The starting design was a 121-residue nanobody (VHH) modelled against a helical surface of tubulin-specific chaperone A from Araneoidea.

Target sequence: MVYCCKIDEITRITKEVYYYEKEVVREKQRLEKLKNEGKDEYVLKNQEEVIRESARMVPYCMNELQAAYTELKALLESESNLSETEEYQTSTTILKDAGALLAQ

Starting binder sequence: EVQLVESGGGVVQPGGSLRLSCAASGFTLSWSSVYWYRQAAGIERELIARIHRGGITFYVDSVKGRFTISRDNSENTMYLQMNSLRAEDTGLYYCAAMDFDMDDPDGAEYWGQGTLVTVSS

Here is the predicted structure of the unmutated complex.
């Protein structure tokens, strides 16, 4: 079922966005810990790069989420005759949650 | 049962090479971000390389140009190719993965038990 694959994709990408957002916070906290421990400039620079890489993953995943969102939305609009199926109703819920994440 | 199993560690002379493997079972690496960490004696475990789901890689400066992280989704296995090894590369090497599975609302983080790499003459 085409809905099932797209539901899985959107769900996984949504979790990935939240993971990297949390990772950015954790890695910033780790940077402050390293500064307080007096670690040398080399160690701090490497930690800053870890933060930047994790932060880049957020917009990357959001772009993938936008594409999957658009595809599922178009599918639901073209197949409104399936509006009573459980998969259709699950898809509308997933779209609502993904749309909210995309709007922030 | 979910497992990450490292292999390929050993004793090597400075300037030598090793290829570490990290085989996953119970989950699919293609939807994971995968990491290599190392831990020298008496020091906190440090991230050295990772490969994200989209194939984007990261390396700390101390290993750039010498180490290459990769994965083979058909074998459900990740690799770390280590070239031009130095004494300071000695340590216990761990693989880790963050799996964004449907059944875990926050995703799941998995760790291997480590494989020992010793660089000495």

All structures and binding effects described here were computed, not measured. Residues are numbered sequentially along each chain, not by an antibody scheme.

The binder's CDR1 lay against target E9, R12, Y19 and Y20. CDR2 covered target Y20, M57 and Y60, with its arginines paired to nearby target glutamates. CDR3 ran along the target from D8 to K22, and framework residue E44 formed salt bridges with target R30 and K33. Each variant introduced mutations into the working design, the best binder up to that point, and was compared with it.

According to the prediction, P105R in CDR3 made the binder no better or worse at holding the target. Proline and arginine both only grazed target K15, so the added charge gained no evident partner. Binder D101 lost a backbone hydrogen bond to that lysine without apparent cost, and the starting design was kept.

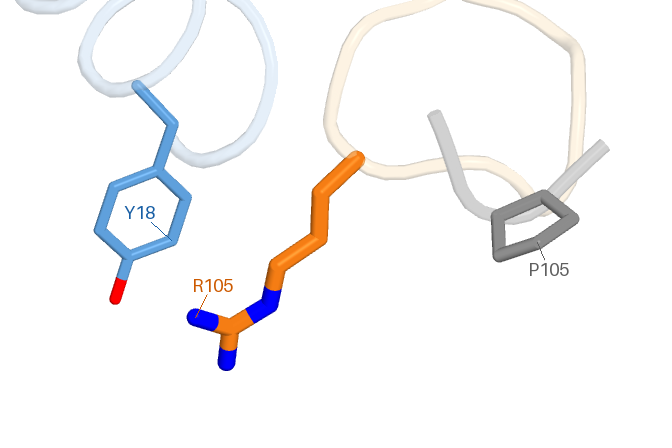
P105R near target Y18, with the old binder overlaid on the new pose, the old side chain in gray, the new in orange and the target in blue. The close-ups each come from a single predicted structure, whose polar contacts are dashed; the discussion ignores those that don't recur across predictions.

F58I in CDR2 together with D104E in CDR3 was likely a wash. The phenylalanine had rested against target E49, V50 and E53, whereas the smaller isoleucine reached only E53. Binder position 104 kept its backbone hydrogen bond to target K15. The pair was not carried forward.

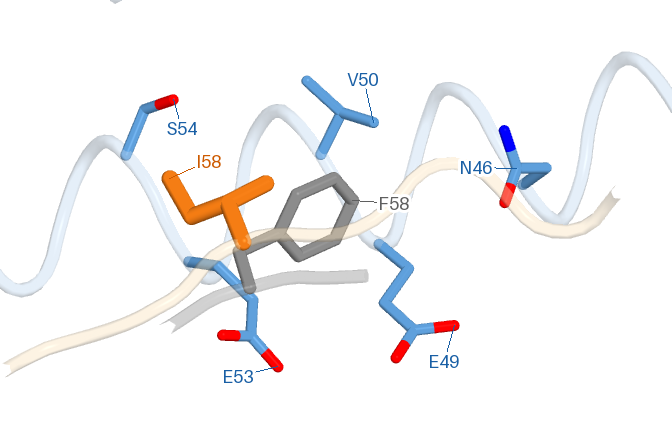
F58I with target N46, E49, V50, E53 and S54.

T57Y in CDR2 was examined next, and predicted binding was unaffected. The threonine had brushed target E53 and the tyrosine merely brushed target R56, suggesting a peripheral position where a ring had little to engage. Threonine was retained.

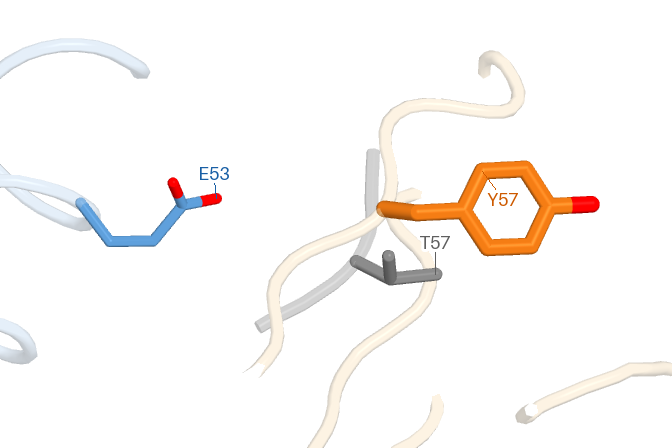
T57Y beside target E53.

Computed against the working design, M102E in CDR3 was neutral for binding and was not adopted. Glutamate gave up the methionine's packing against target D8 and T11 but kept the backbone hydrogen bond to target K15. That side-chain packing therefore appeared dispensable.

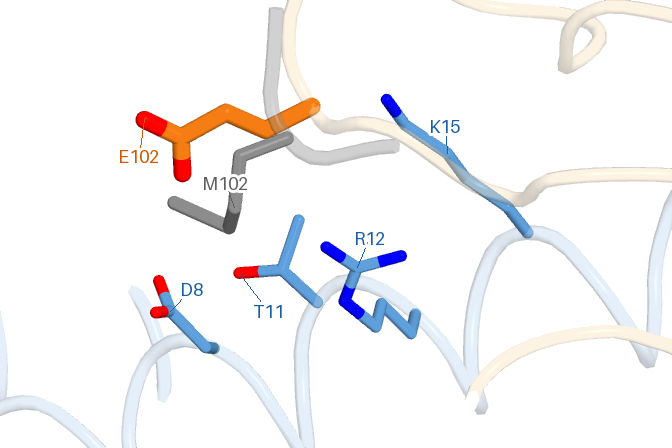
M102E with target D8, T11, R12 and K15.

The predicted consequence of combining W31N in CDR1 with D104E in CDR3 was stronger binding. The bulky tryptophan had lain against target E9 and R12, while asparagine touched only R12. Binder E104 made just glancing contact with target K15, which formed a new backbone hydrogen bond with binder F100 and lost one with binder D101. A small polar residue may suit the charged surface facing position 31, but neither mutation was tested alone, so the gain belonged to the pair. Both entered the working design.

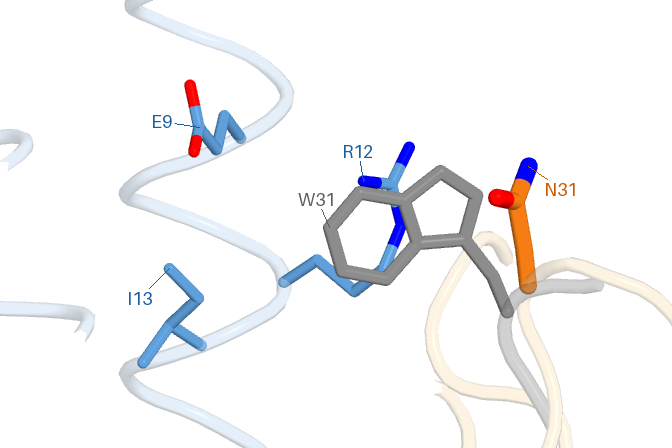
W31N with target E9, R12 and I13.

By the prediction, N31D left the binder's hold on the target about the same. Aspartate stayed against target R12 and added a salt bridge to it, while binder H52 switched its hydrogen bond from target Y20 to E16. Surface ion pairs often barely repay the cost of shedding water, which may have applied here. Asparagine was kept.

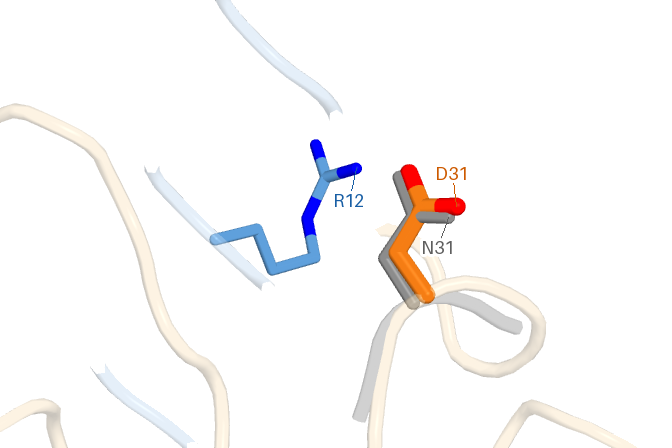
N31D beside target R12.

F100N in CDR3 was likely neither a gain nor a setback. The ring had contacted target R12, K15, E16 and Y19; asparagine stayed against R12 and K15 and hydrogen-bonded to E16, but lacked the backbone bond to K15. New polar contacts may have offset these losses. The working design was unchanged.

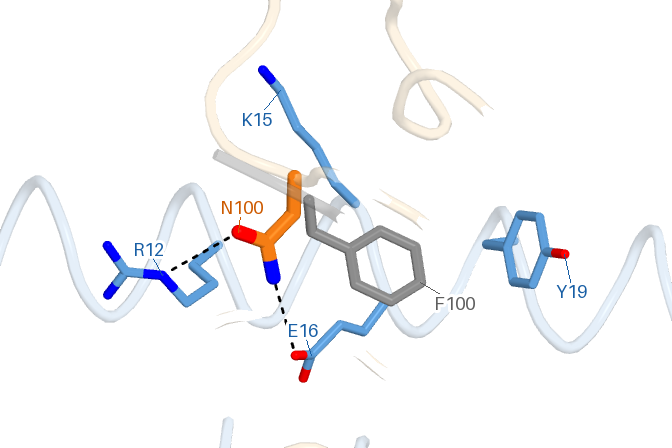
F100N with target R12, K15, E16 and Y19.

F100P was then examined at the same position, and it enhanced predicted binding. Proline kept the packing against target R12 and the backbone hydrogen bond to K15, giving up the ring's other contacts. Elsewhere, binder Y35 gained a hydrogen bond to target E23, and binder E109 a salt bridge to target R26. A compact residue may have let CDR3 settle more favorably, although the Y35 bond had also appeared with asparagine and could not alone explain the gain. F100P was carried forward.

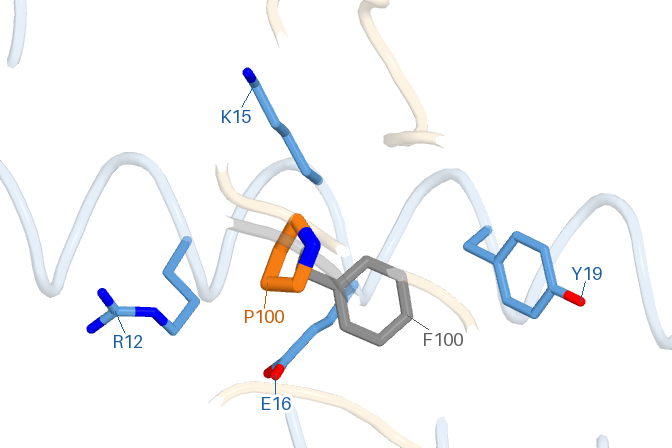
F100P with target R12, K15, E16 and Y19.

Relative to the new working design, the computed outcome of D101N in CDR3 was flat. Removing the charge replaced a salt bridge to target R12 with marginal contact to R12 and K15. As at binder position 31, pairing with this arginine seemed to matter little. Aspartate stayed.

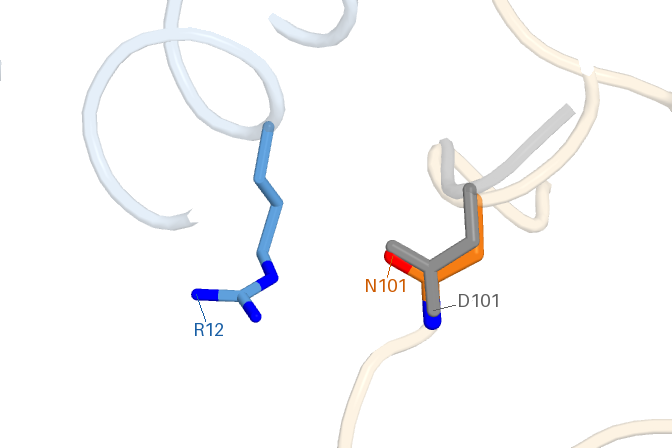
D101N beside target R12.

The expected consequence of P100F with D106G, both in CDR3, was weaker binding. Phenylalanine regained its broad packing but lacked proline's backbone hydrogen bond to target K15. Glycine surrendered the aspartate's salt bridge to target K22 and nearly all its contact with Y18 and Y19. The links from binder Y35 to target E23 and binder E109 to target R26 also disappeared. Undoing the proline probably contributed, but the share due to glycine was unresolved. Neither mutation was kept.

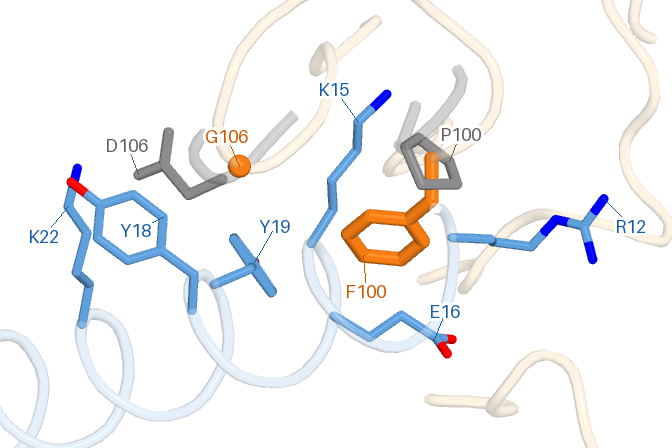
P100F and D106G with target R12, K15, E16, Y18, Y19 and K22.

According to the prediction, D106E neither tightened nor loosened the binder's grip. The longer acid lay along target Y18, Y19 and K22 without the aspartate's salt bridge to K22. This suggested that the bridge was not essential while a side chain still covered the patch. The working design retained D106.

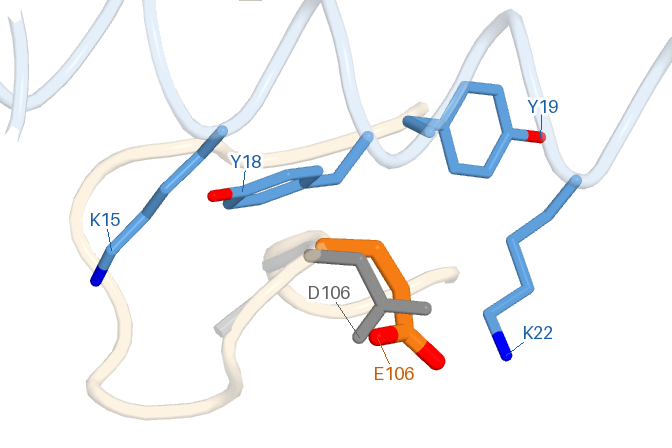
D106E with target K15, Y18, Y19 and K22.

S33I in CDR1 was likely an improvement. Serine had hydrogen-bonded to target Y20, whereas isoleucine packed against both Y20 and E16. Binder H52 also came to rest on target E16, as binder R53 lost its packing there. A tyrosine ring and the methylene groups of a glutamate offer nonpolar surface, and covering it was plausibly worth more than the serine's bond. S33I joined the working design.

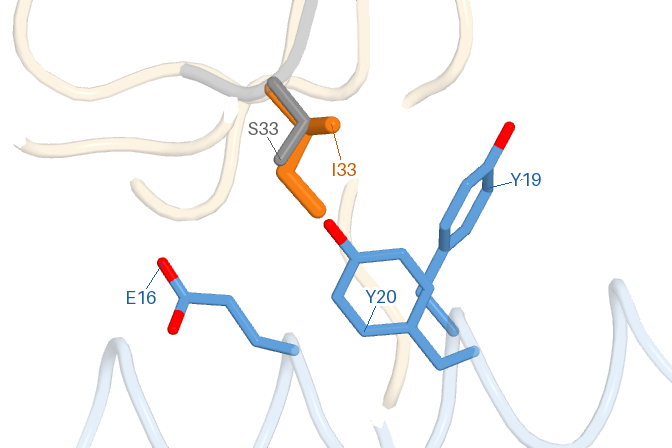
S33I with target E16, Y19 and Y20.

R50F in CDR2 was examined together with M102E in CDR3, and modelled binding was diminished. The arginine, initially paired with target E23 and E53, by now lay across target Y20 and M57; phenylalanine reached only M57. Binder position 102 kept its backbone bond to target K15. Because M102E alone had been neutral in an earlier background, the lost contact with Y20 was the more probable cause. The variant was set aside.

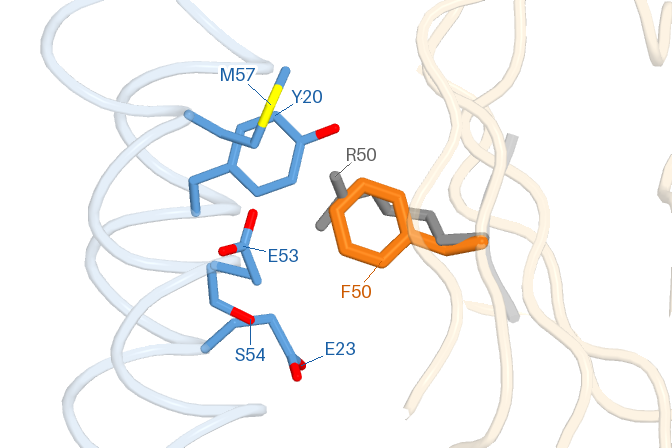
R50F with target Y20, E23, E53, S54 and M57.

Computed against the working design, I56P in CDR2 with P100A in CDR3 left binding about level. Proline took over the isoleucine's contact with target Y60, and alanine reproduced the packing against target R12 and K15 and the backbone bond to K15. This hinted that a small nonpolar residue might suffice at position 100 without proline's ring, though alanine was not tested alone. The pair was not adopted.

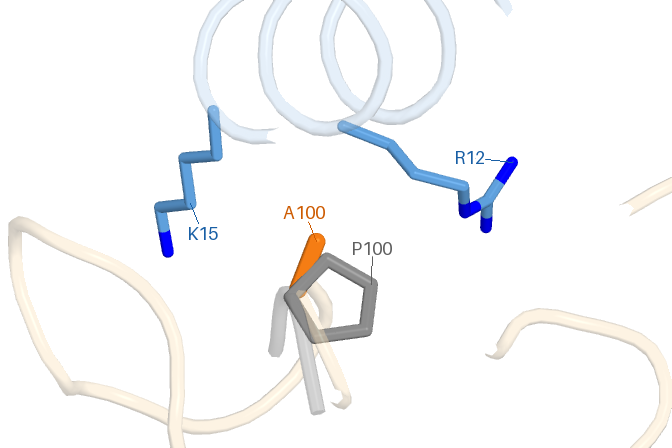
P100A with target R12 and K15.

The predicted consequence of H52Y in CDR2 was greatly weakened binding. Histidine had nestled among target E16, Y20 and M57 and hydrogen-bonded to Y20. Tyrosine still touched Y20 and M57 but lost both that bond and the E16 contact, while binder Y35 lost its hold on target E23. The larger ring probably fitted this site poorly and disturbed its neighbors. Histidine was retained.

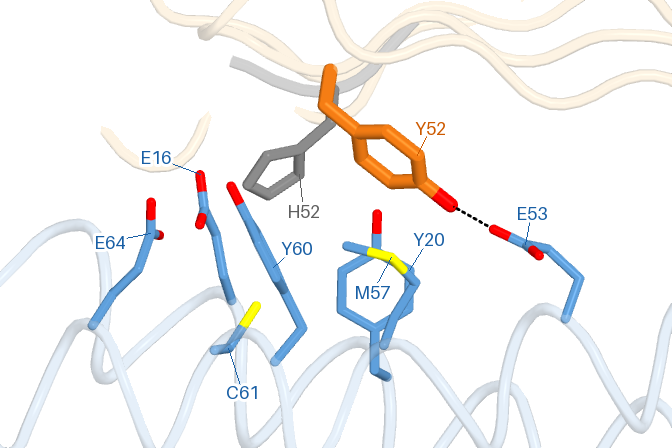
H52Y with target E16, Y20, E53, M57, Y60, C61 and E64.

According to the prediction, H52L made the binder far worse at holding the target. The variant could not be placed reliably on the target, so no new contacts were available to explain the result. Taken with the tyrosine variant, it suggested that the site favored histidine's combination of a small flat ring and hydrogen bonding. H52 again stayed.

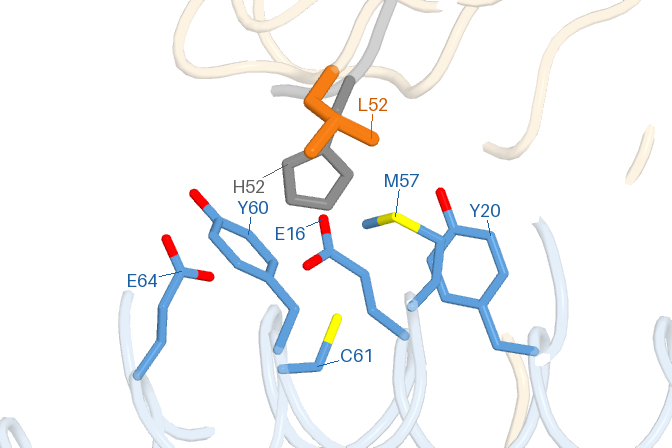
H52L with target E16, Y20, M57, Y60, C61 and E64.

I33E in CDR1 was likely a setback. Like isoleucine, glutamate lay against target E16 and Y20, and it even hydrogen-bonded to Y20, but it brought a negative charge close to E16. Binder H52 lost contact with target E16, and binder Y35 with target E23. Repulsion plausibly outweighed the added bond, and isoleucine was kept.

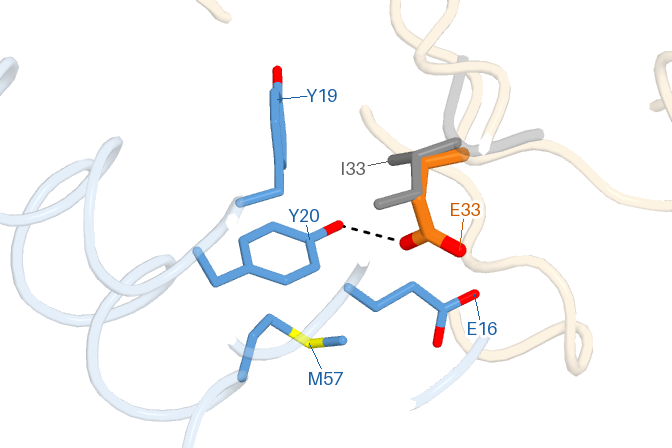
I33E with target E16, Y19, Y20 and M57.

When M98V in CDR3 was examined, predicted binding was reduced. Methionine had spanned target E16 and Y19, whereas the shorter, branched valine reached only Y19. The salt bridge from binder E109 to target R26 was also lost, and binder R53 came near the like-charged target R12. Methionine's reach and flexibility appeared useful here, and it was retained.

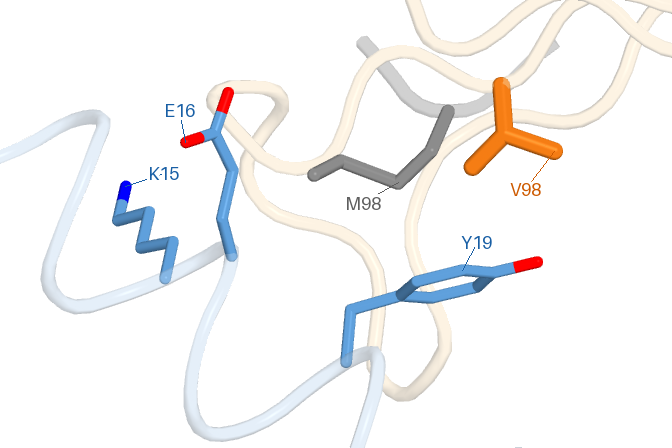
M98V with target K15, E16 and Y19.

The best design overall carried W31N, S33I, F100P and D104E. It was predicted to bind far better than the starting design, and its interface was modelled with confidence.

Final binder sequence: EVQLVESGGGVVQPGGSLRLSCAASGFTLSNSIVYWYRQAAGIERELIARIHRGGITFYVDSVKGRFTISRDNSENTMYLQMNSLRAEDTGLYYCAAMDPDMDEPDGAEYWGQGTLVTVSS

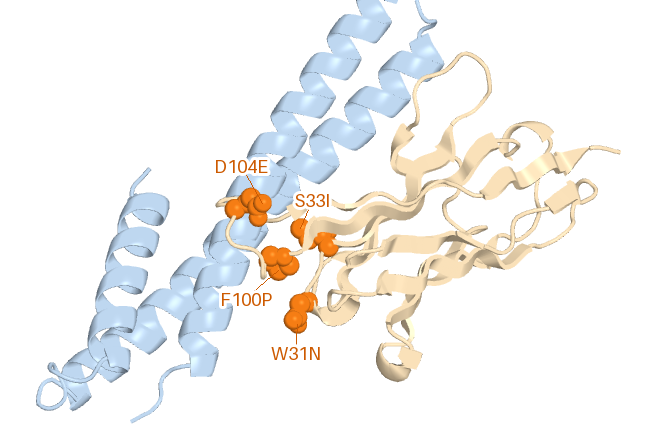
The final complex, with the target in pale blue, the binder in pale orange and the side chains that differ from the start as orange spheres.

Overall, the predictions favored close packing around target E16, Y19, Y20 and M57. On the binder, this meant histidine at position 52, a nonpolar isoleucine at 33, a long flexible methionine at 98 and probably arginine at 50. Facing target R12 and K15, they favored a compact residue such as proline at binder position 100, with the backbone hydrogen bond preserved. A small polar residue at 31 was favored in combination with D104E. Around this center, binder Y35 hydrogen-bonded to target E23, binder R53 paired with target E16 and E64, and binder E44, D106 and E109 met the target's basic residues, although most of these contacts were not tested individually.

The predictions most strongly disfavored tyrosine or leucine at binder position 52. They also argued against an acid at 33 beside target E16, a short branched residue at 98 and, less certainly, phenylalanine at 50 or glycine at 106. Substitutions at binder positions 57, 102 and 105 changed predicted binding little, as did adding or removing a salt bridge to target R12.